# Side-chain preferences of a nanobody against a histidine kinase

An aspartate on a helix of the target, a histidine kinase, stands out in the site: the starting nanobody meets it with a salt bridge, hydrogen bonds and an aromatic ring. All structures described here, and every gain or loss, are estimated by computation and not measured.

Target sequence, possibly a single domain of the protein: MNTATMERPLAAVATGEAAASRSLDLQFSTAHEMHEGLDKAVATLIETAKASACGILVTRLHPGRFQVAVDESVPFGETYESIAA

Starting nanobody: EVKLVESGGGLVQPGGSLRLSCAASGFTFSYKNMGWYRQTPGKQRDLVADIRPGGYTRYGDSVKGRFTISRDNTKNTVYLQMNSLKPEDTAVYYCAARSSISGLGTYWGQGTQVTVSS

Co-folded model of the target and the binder:
Amino acid sequence: MNTATMERPLAAVATGEAAASRSLDLQFSTAHEMHEGLDKAVATLIETAKASACGILVTRLHPGRFQVAVDESVPFGETYESIAA
Amino acid sequence: EVKLVESGGGLVQPGGSLRLSCAASGFTFSYKNMGWYRQTPGKQRDLVADIRPGGYTRYGDSVKGRFTISRDNTKNTVYLQMNSLKPEDTAVYYCAARSSISGLGTYWGQGTQVTVSS
């Protein structure tokens, strides 16, 4: 669903999750923001994923809303995707 | 506005070496999976090597141990060091940029020819 809004809380999510966070909760208003923001989120968690010897899971919670998290069920070095609803 | 410019291709004897470079612009380089693919006429593009933001690398079976991919995020450049070249490595080599998220497409360079003549 492309429920585009002009608000972008991406920076606010980053400030609420410390650099050592295992997950990020992100909301995007446009497809462009989503593509860049998801790639940034994965890149941000790489060092935590390495430290945990596992991978990263990208979960779509709602249209435009995602959780990106280090996840022990994802193989080391991989990024998997899922849809929660 | 996305640009990927390959260089370093050419003619080389079997057993020789070449280093390919790909300069990137128009996107945030450090977040992207960067890679090299090759194609001969009439065939699909085959993965040669890729490198992800964390430095994770992957190689095609026929090039493992001979080719090394690397990236320099400060120069927005990905490299392919090609050693022990064989005639079967002759192909057009393409730089590619991919999201970690599937289905978002791939950006491709124009390609650089590598010819290994016996």
């Amino acid at each position: 669903m492309n429920t585009a809004t002009m608000e972008r809380p991406l920076a606010a999510v980053a400030t609420g999750e410390a650099a050592a966070s295992r997950s990020l909760d992100l909301q995007f208003s446009t497809a462009h923001e989503m593509h860049e923001g998801l790639d940034k989120a994965v890149a941000t968690l790489i060092e935590t994923a390495k430290a945990s010897a596992c991978g990263i899971l990208v979960t779509r919670l709602h249209p435009g809303r995602f959780q990106v998290a280090v996840d022990e069920s994802v193989p080391f070095g991989e990024t998997y995707e899922s849809i929660a609803a | 506005e996305v640009k990927l410019v390959e260089s370093g291709g050419g003619l080389v004897q079997p057993g020789g070496s070449l280093r390919l470079s790909c300069a990137a612009s128009g996107f945030t380089f450090s977040y992207k999976n960067m890679g090299w693919y090759r194609q001969t006429p009439g065939k699909q593009r085959d993965l040669v090597a890729d490198i992800r933001p964390g430095g994770y690398t992957r190689y095609g079976d026929s090039v493992k141990g001979r080719f090394t991919i690397s990236r320099d995020n400060t120069k927005n450049t990905v490299y392919l060091q090609m050693n022990s070249l064989k005639p079967e490595d002759t192909a057009v080599y393409y730089c590619a940029a991919r999201s970690s998220i599937s289905g978002l497409g791939t950006y491709w360079g124009q390609g650089t020819q590598v010819t290994v003549s016996s």

Numbering is sequential along each chain and follows no antibody scheme. The aspartate, target D39, contacts binder Y31 and K32 in CDR1 and S99 and S100 in CDR3. CDR3 also reaches target H35, L38, V42, V58 and E81, while CDR2 lies against target K50, F76 and G77. All mutations are in the binder. Each mutant is built from the running best and replaces it only if it compares favorably.

## 1. G54Y

Binder G54 in CDR2 hydrogen-bonds through its backbone to target K50. The mutant is disfavored by the calculation. No reliable pose emerges; the loop may need glycine's backbone freedom, or lack room for a ring.

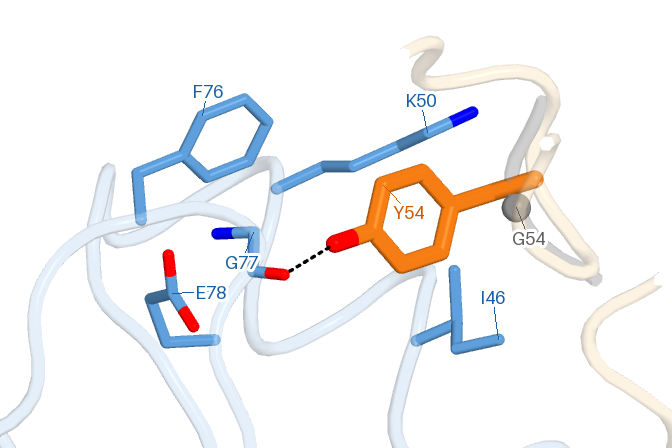
G54Y near target K50, F76 and G77, with the old side chain gray, the new one orange and target residues blue. Dashes in these pictures mark polar contacts in a single prediction; the text follows the consensus of the predictions, so the two can differ.

## 2. P53V

Binder P53 in CDR2 only grazes target A43. The calculation favors valine, and the mutant becomes the running best. V53 packs against A43, and binder Y31 gains contact with target E36. A small branched hydrophobe probably covers the helix face more fully than proline does.

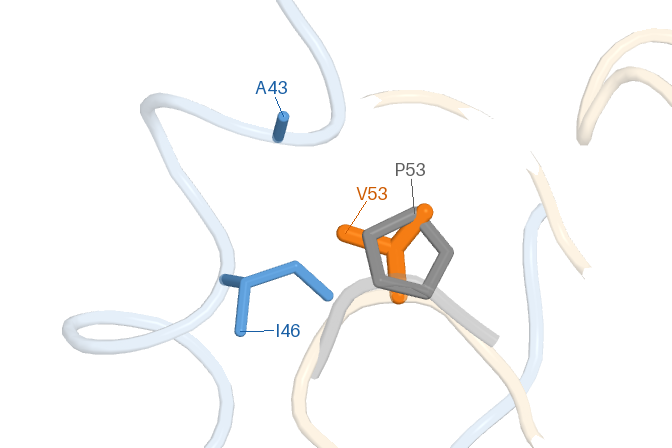
P53V beside target A43 and I46.

## 3. S100G

In the running best, S100 of CDR3 rests against target T79. The glycine mutant is far inferior by the score and cannot be placed with confidence. Removing the side chain may both cost packing and loosen the loop.

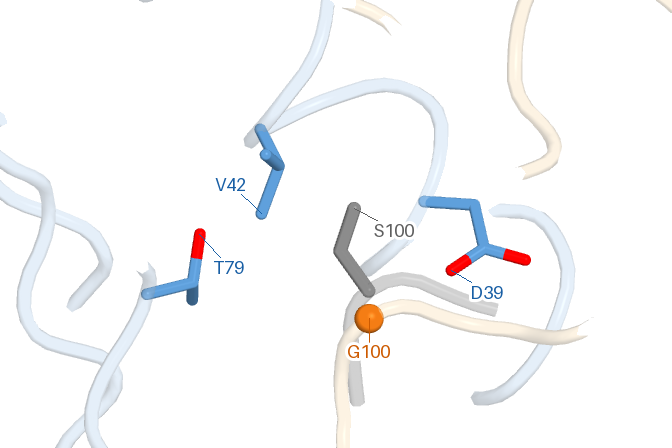
S100G with target D39, V42 and T79.

## 4. G54H + S99L

The backbone of binder G54 bonds to target K50, and S99 in CDR3 hydrogen-bonds to target D39. The pair is strongly disfavored, and its pose is uncertain. Histidine may crowd CDR2, and leucine has no hydroxyl to offer the aspartate, but the effects cannot be separated.

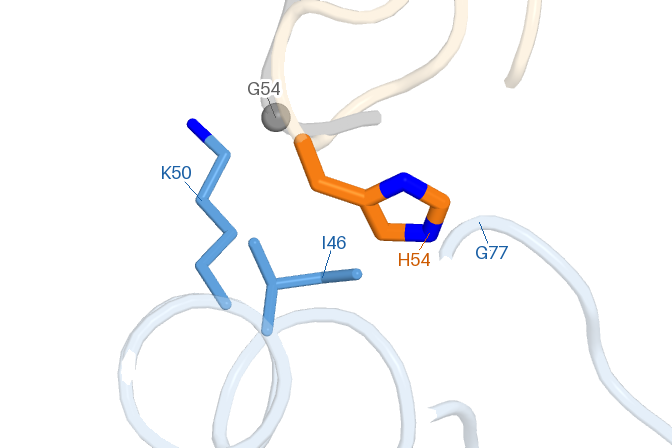
G54H laid onto the earlier design's pose, near target I46, K50 and G77.

## 5. K32G

Binder K32 in CDR1 forms a salt bridge with target D39. By the score, this mutant is far inferior, and it yields no dependable complex. Glycine removes the charge that complements the aspartate, suggesting that the ion pair anchors the interface, although added flexibility could also matter.

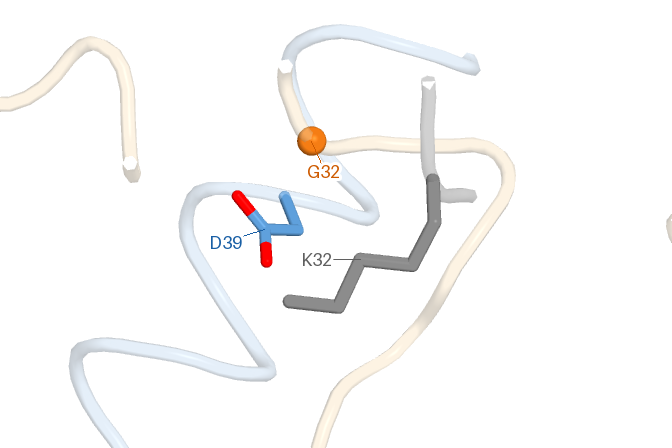
K32G opposite target D39.

## 6. V53W + S100H

Binder V53 packs against target A43, and binder S100 against target T79. The calculation strongly disfavors the combination and leaves the new contacts unresolved. Both mutations put rings where compact residues sat, so crowding at either position is plausible.

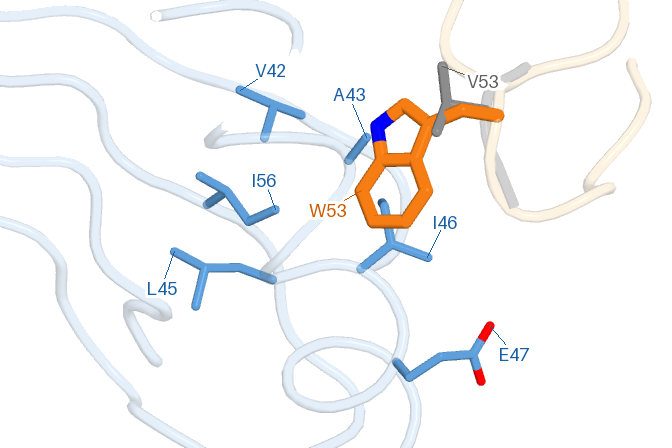
V53W superimposed on the earlier design's pose, among target V42, A43, I46 and E47.

## 7. S100R

Arginine replaces binder S100, which contacts target T79. The result is inferior by the score, with no trustworthy pose. Although target D39 and E78 offer negative charge nearby, the position may be too confined for so long a side chain.

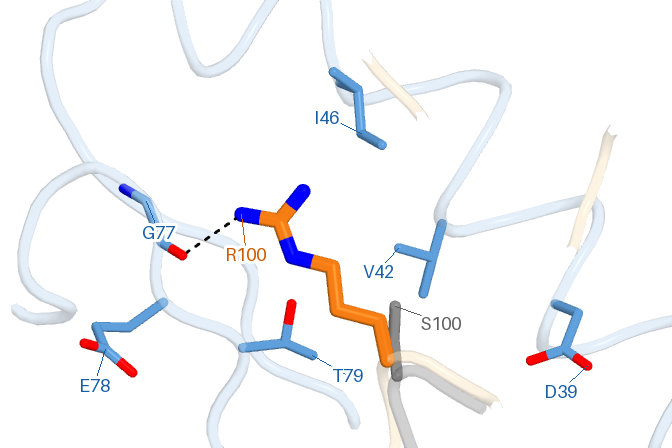
S100R with target D39, V42, E78 and T79.

## 8. G103S

Binder G103 in CDR3 makes no consistent contact with the target. Serine is favored by the calculation and is carried forward with V53.

S103 hydrogen-bonds to target E81 through both backbone and side chain. Binder I101 gains packing against target V42 and E81, and binder K32 against D39, while Y31 loses its contact with target E36. The hydroxyl likely helps fasten CDR3 to the strand bearing E81.

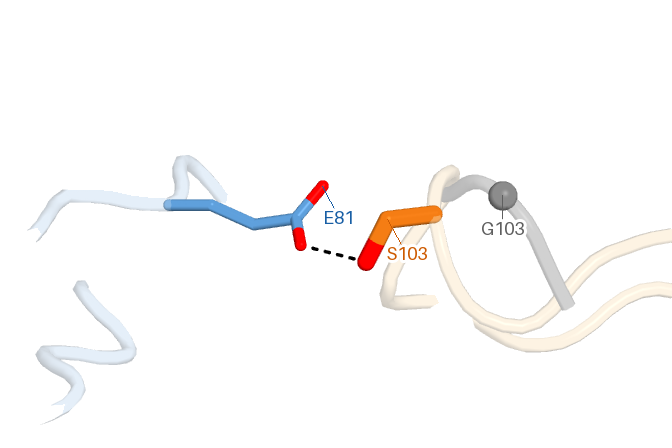
G103S next to target E81.

## 9. Y56F + S100P

Binder Y56 in CDR2 lies against target K50 and F76, while binder S100 now only brushes D39, V42 and T79. This mutant is superior by the score, and both mutations are kept.

F56 retains the ring's contacts and adds target G77, and P100 packs against V42. Binder R52 gains a salt bridge to target E78 and Y31 regains E36, though K32 loses its packing against D39. The tyrosine hydroxyl appears dispensable, and proline may stiffen CDR3 in a suitable shape, but neither mutation can be credited alone.

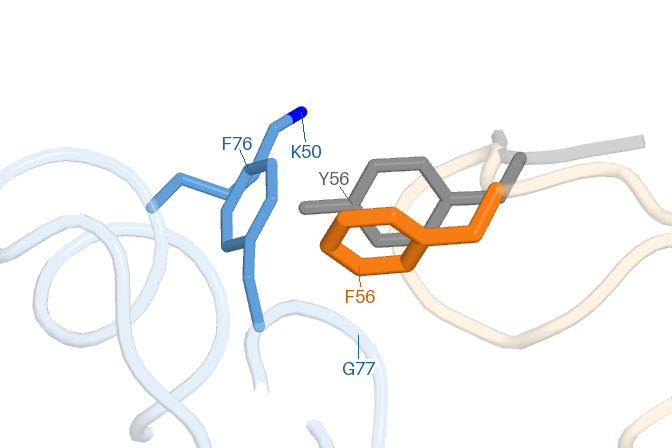
Y56F against target K50, F76 and G77.

## 10. R52L + S103R

Binder R52 in CDR2 bonds to the backbone of target G77 and pairs with E78; binder S103 hydrogen-bonds to E81. The calculation strongly disfavors this mutant.

L52 scarcely reaches G77, and binder F56 loses its contact there. R103 trades the serine's hydrogen bonds for packing and a salt bridge with E81. The new ion pair apparently cannot offset the polar contacts lost across both loops.

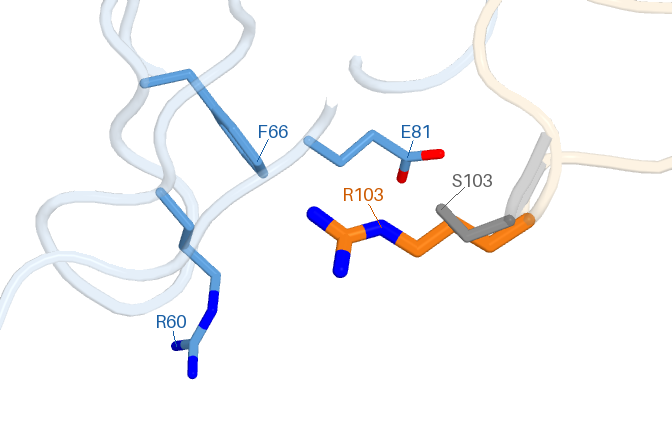
S103R with target R60, F66 and E81.

## 11. S99M

Binder S99 hydrogen-bonds to target D39. Methionine proves far inferior by the score. M99 lies against target H35 instead. Binder K32 and P100 gain packing, but I101 loses target L38 and V42, and Y31 loses E36. The longer, nonpolar chain probably shifts CDR3 as well as forfeiting the hydrogen bond.

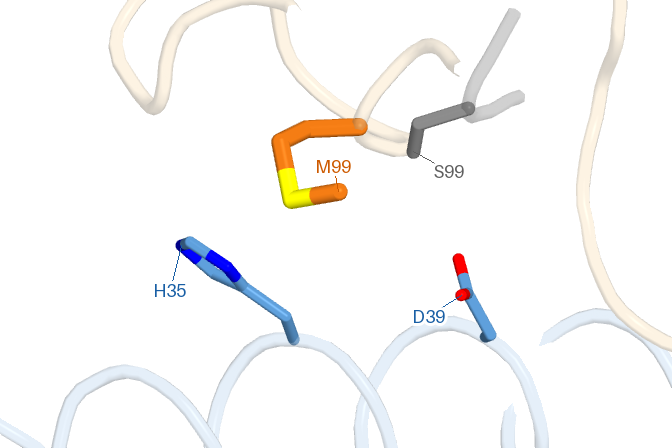
S99M near target H35 and D39.

## 12. S102R + S103Y

Binder S102 and S103 both hydrogen-bond to target E81. Their joint replacement is disfavored by the calculation. R102 makes only a backbone hydrogen bond to E81, and Y103 merely packs against it. Short hydroxyl side chains seem better placed to engage this glutamate, though the cost of each mutation is unknown.

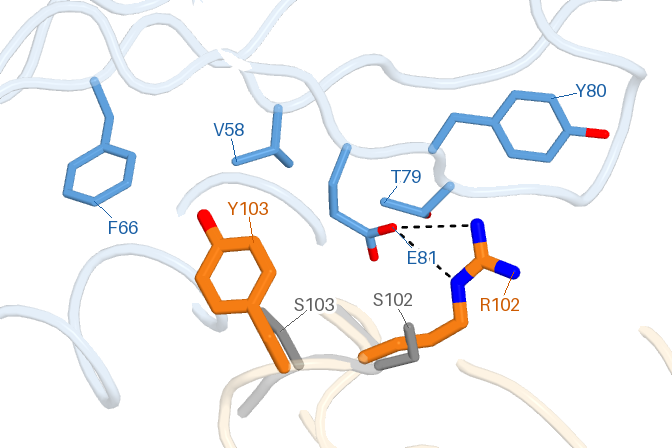
S102R + S103Y with target V58, F66, T79, Y80 and E81.

## 13. I101V + T106A

In CDR3, I101 packs against target L38, V42, V58 and E81, whereas T106 has no persistent target contact. The mutant is superior by the score and becomes the running best.

V101 keeps only the E81 contact, and A106 remains unengaged. Binder S102 gains a backbone hydrogen bond to E81, while R52 loses its salt bridge to target E78. Valine might let the loop settle nearer the strand, but the contacts do not clearly explain the gain, and either mutation could be responsible.

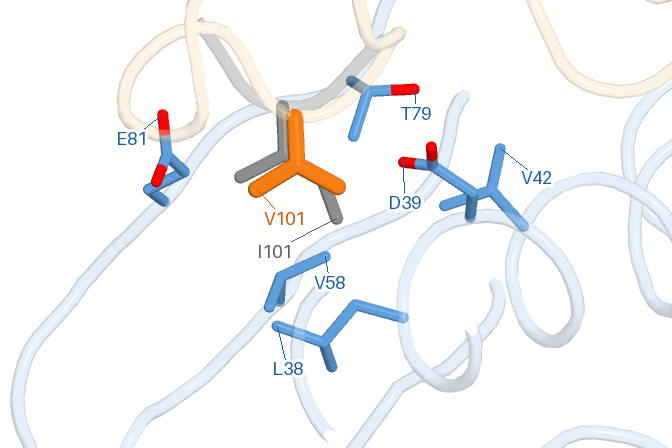
I101V among target L38, V42, V58 and E81.

## 14. P100Y

Binder P100 sits against target V42. Tyrosine is strongly disfavored by the calculation. Y100 keeps that contact and adds a backbone hydrogen bond to D39, so the contacts do not account for the loss. Added bulk or reduced loop rigidity may be the cause.

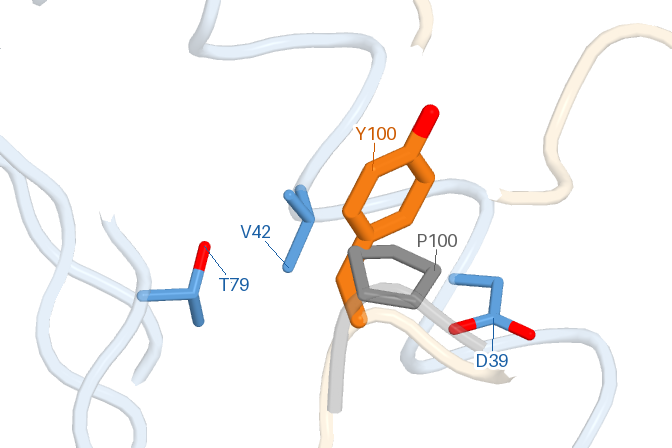
P100Y beside target D39, V42 and T79.

## 15. Y31N + V101Y

Binder Y31 covers target D39, K40 and A43, and binder V101 touches E81. By the score, the mutant is far inferior to the running best.

N31 retains only D39. Y101 hydrogen-bonds to target H35 and packs against L38, D39 and V58, but binder S102 and S103 lose their backbone bonds to E81, and F56 loses target I46. The ring may lever CDR3 off the strand, while asparagine leaves the helix less covered; either could dominate.

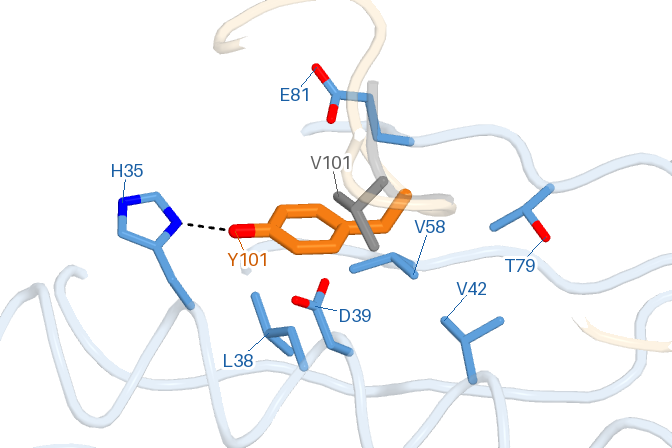
V101Y with target H35, L38, D39, V58 and E81.

## 16. L104Y

Binder L104 in CDR3 packs against target H35 and L38. The calculation strongly disfavors tyrosine here. Y104 contacts M34 and H35 but leaves L38, and binder F56 loses target I46. The longer, flat side chain likely fits this spot poorly and may tilt the nanobody.

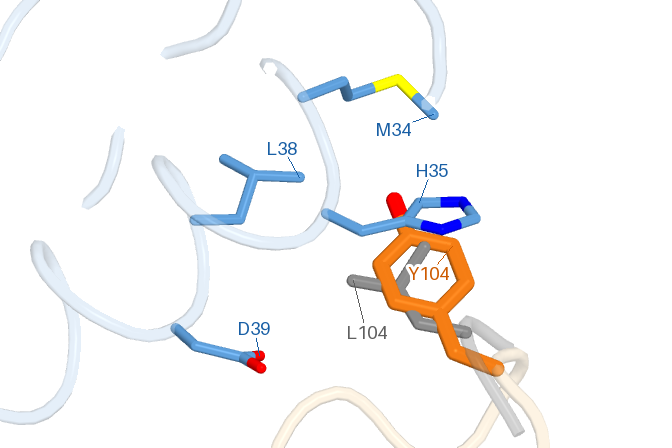
L104Y near target M34, H35, L38 and D39.

## Final design and target preferences

Mutant 13 is the overall best, carrying P53V + Y56F + S100P + I101V + G103S + T106A. It is far superior to the start by the score, and its interface is predicted with confidence.

Final sequence: EVKLVESGGGLVQPGGSLRLSCAASGFTFSYKNMGWYRQTPGKQRDLVADIRVGGFTRYGDSVKGRFTISRDNTKNTVYLQMNSLKPEDTAVYYCAARSPVSSLGAYWGQGTQVTVSS

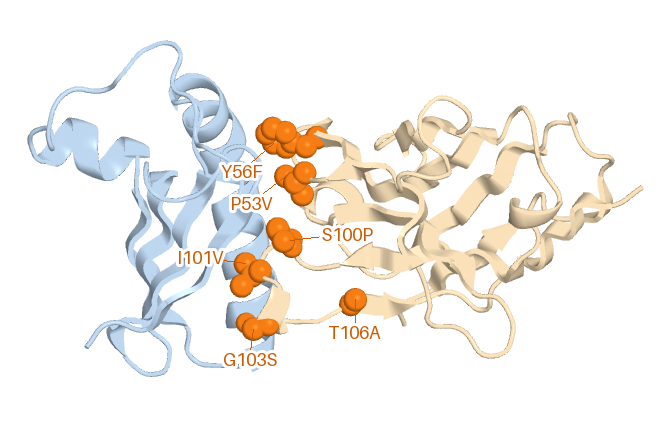
The whole final complex, with the target pale blue, the binder pale orange and side chains that differ from the start as orange spheres.

The predictions favor polar partners for the target's acidic anchors: binder K32 and S99 for D39, and binder S102 and S103 for E81. Along the target helix, they favor an aromatic Y31 over D39, K40 and A43, together with modest hydrophobes: V53 on A43 and I46, P100 on V42, and L104 on H35 and L38. Around target K50 and the F76–G77 loop, the preferred design keeps glycine at 54, an aromatic ring at 56 and a hydrogen-bonding arginine at 52. Support for Y31, R52, F56, S102 and the compact V101 comes only from paired mutations and modelled contacts.

The predictions argue against removing the charge or hydroxyls that face D39 and E81, against glycine at 100, and against larger side chains at 54, 99, 100 and 104, even when these make new contacts.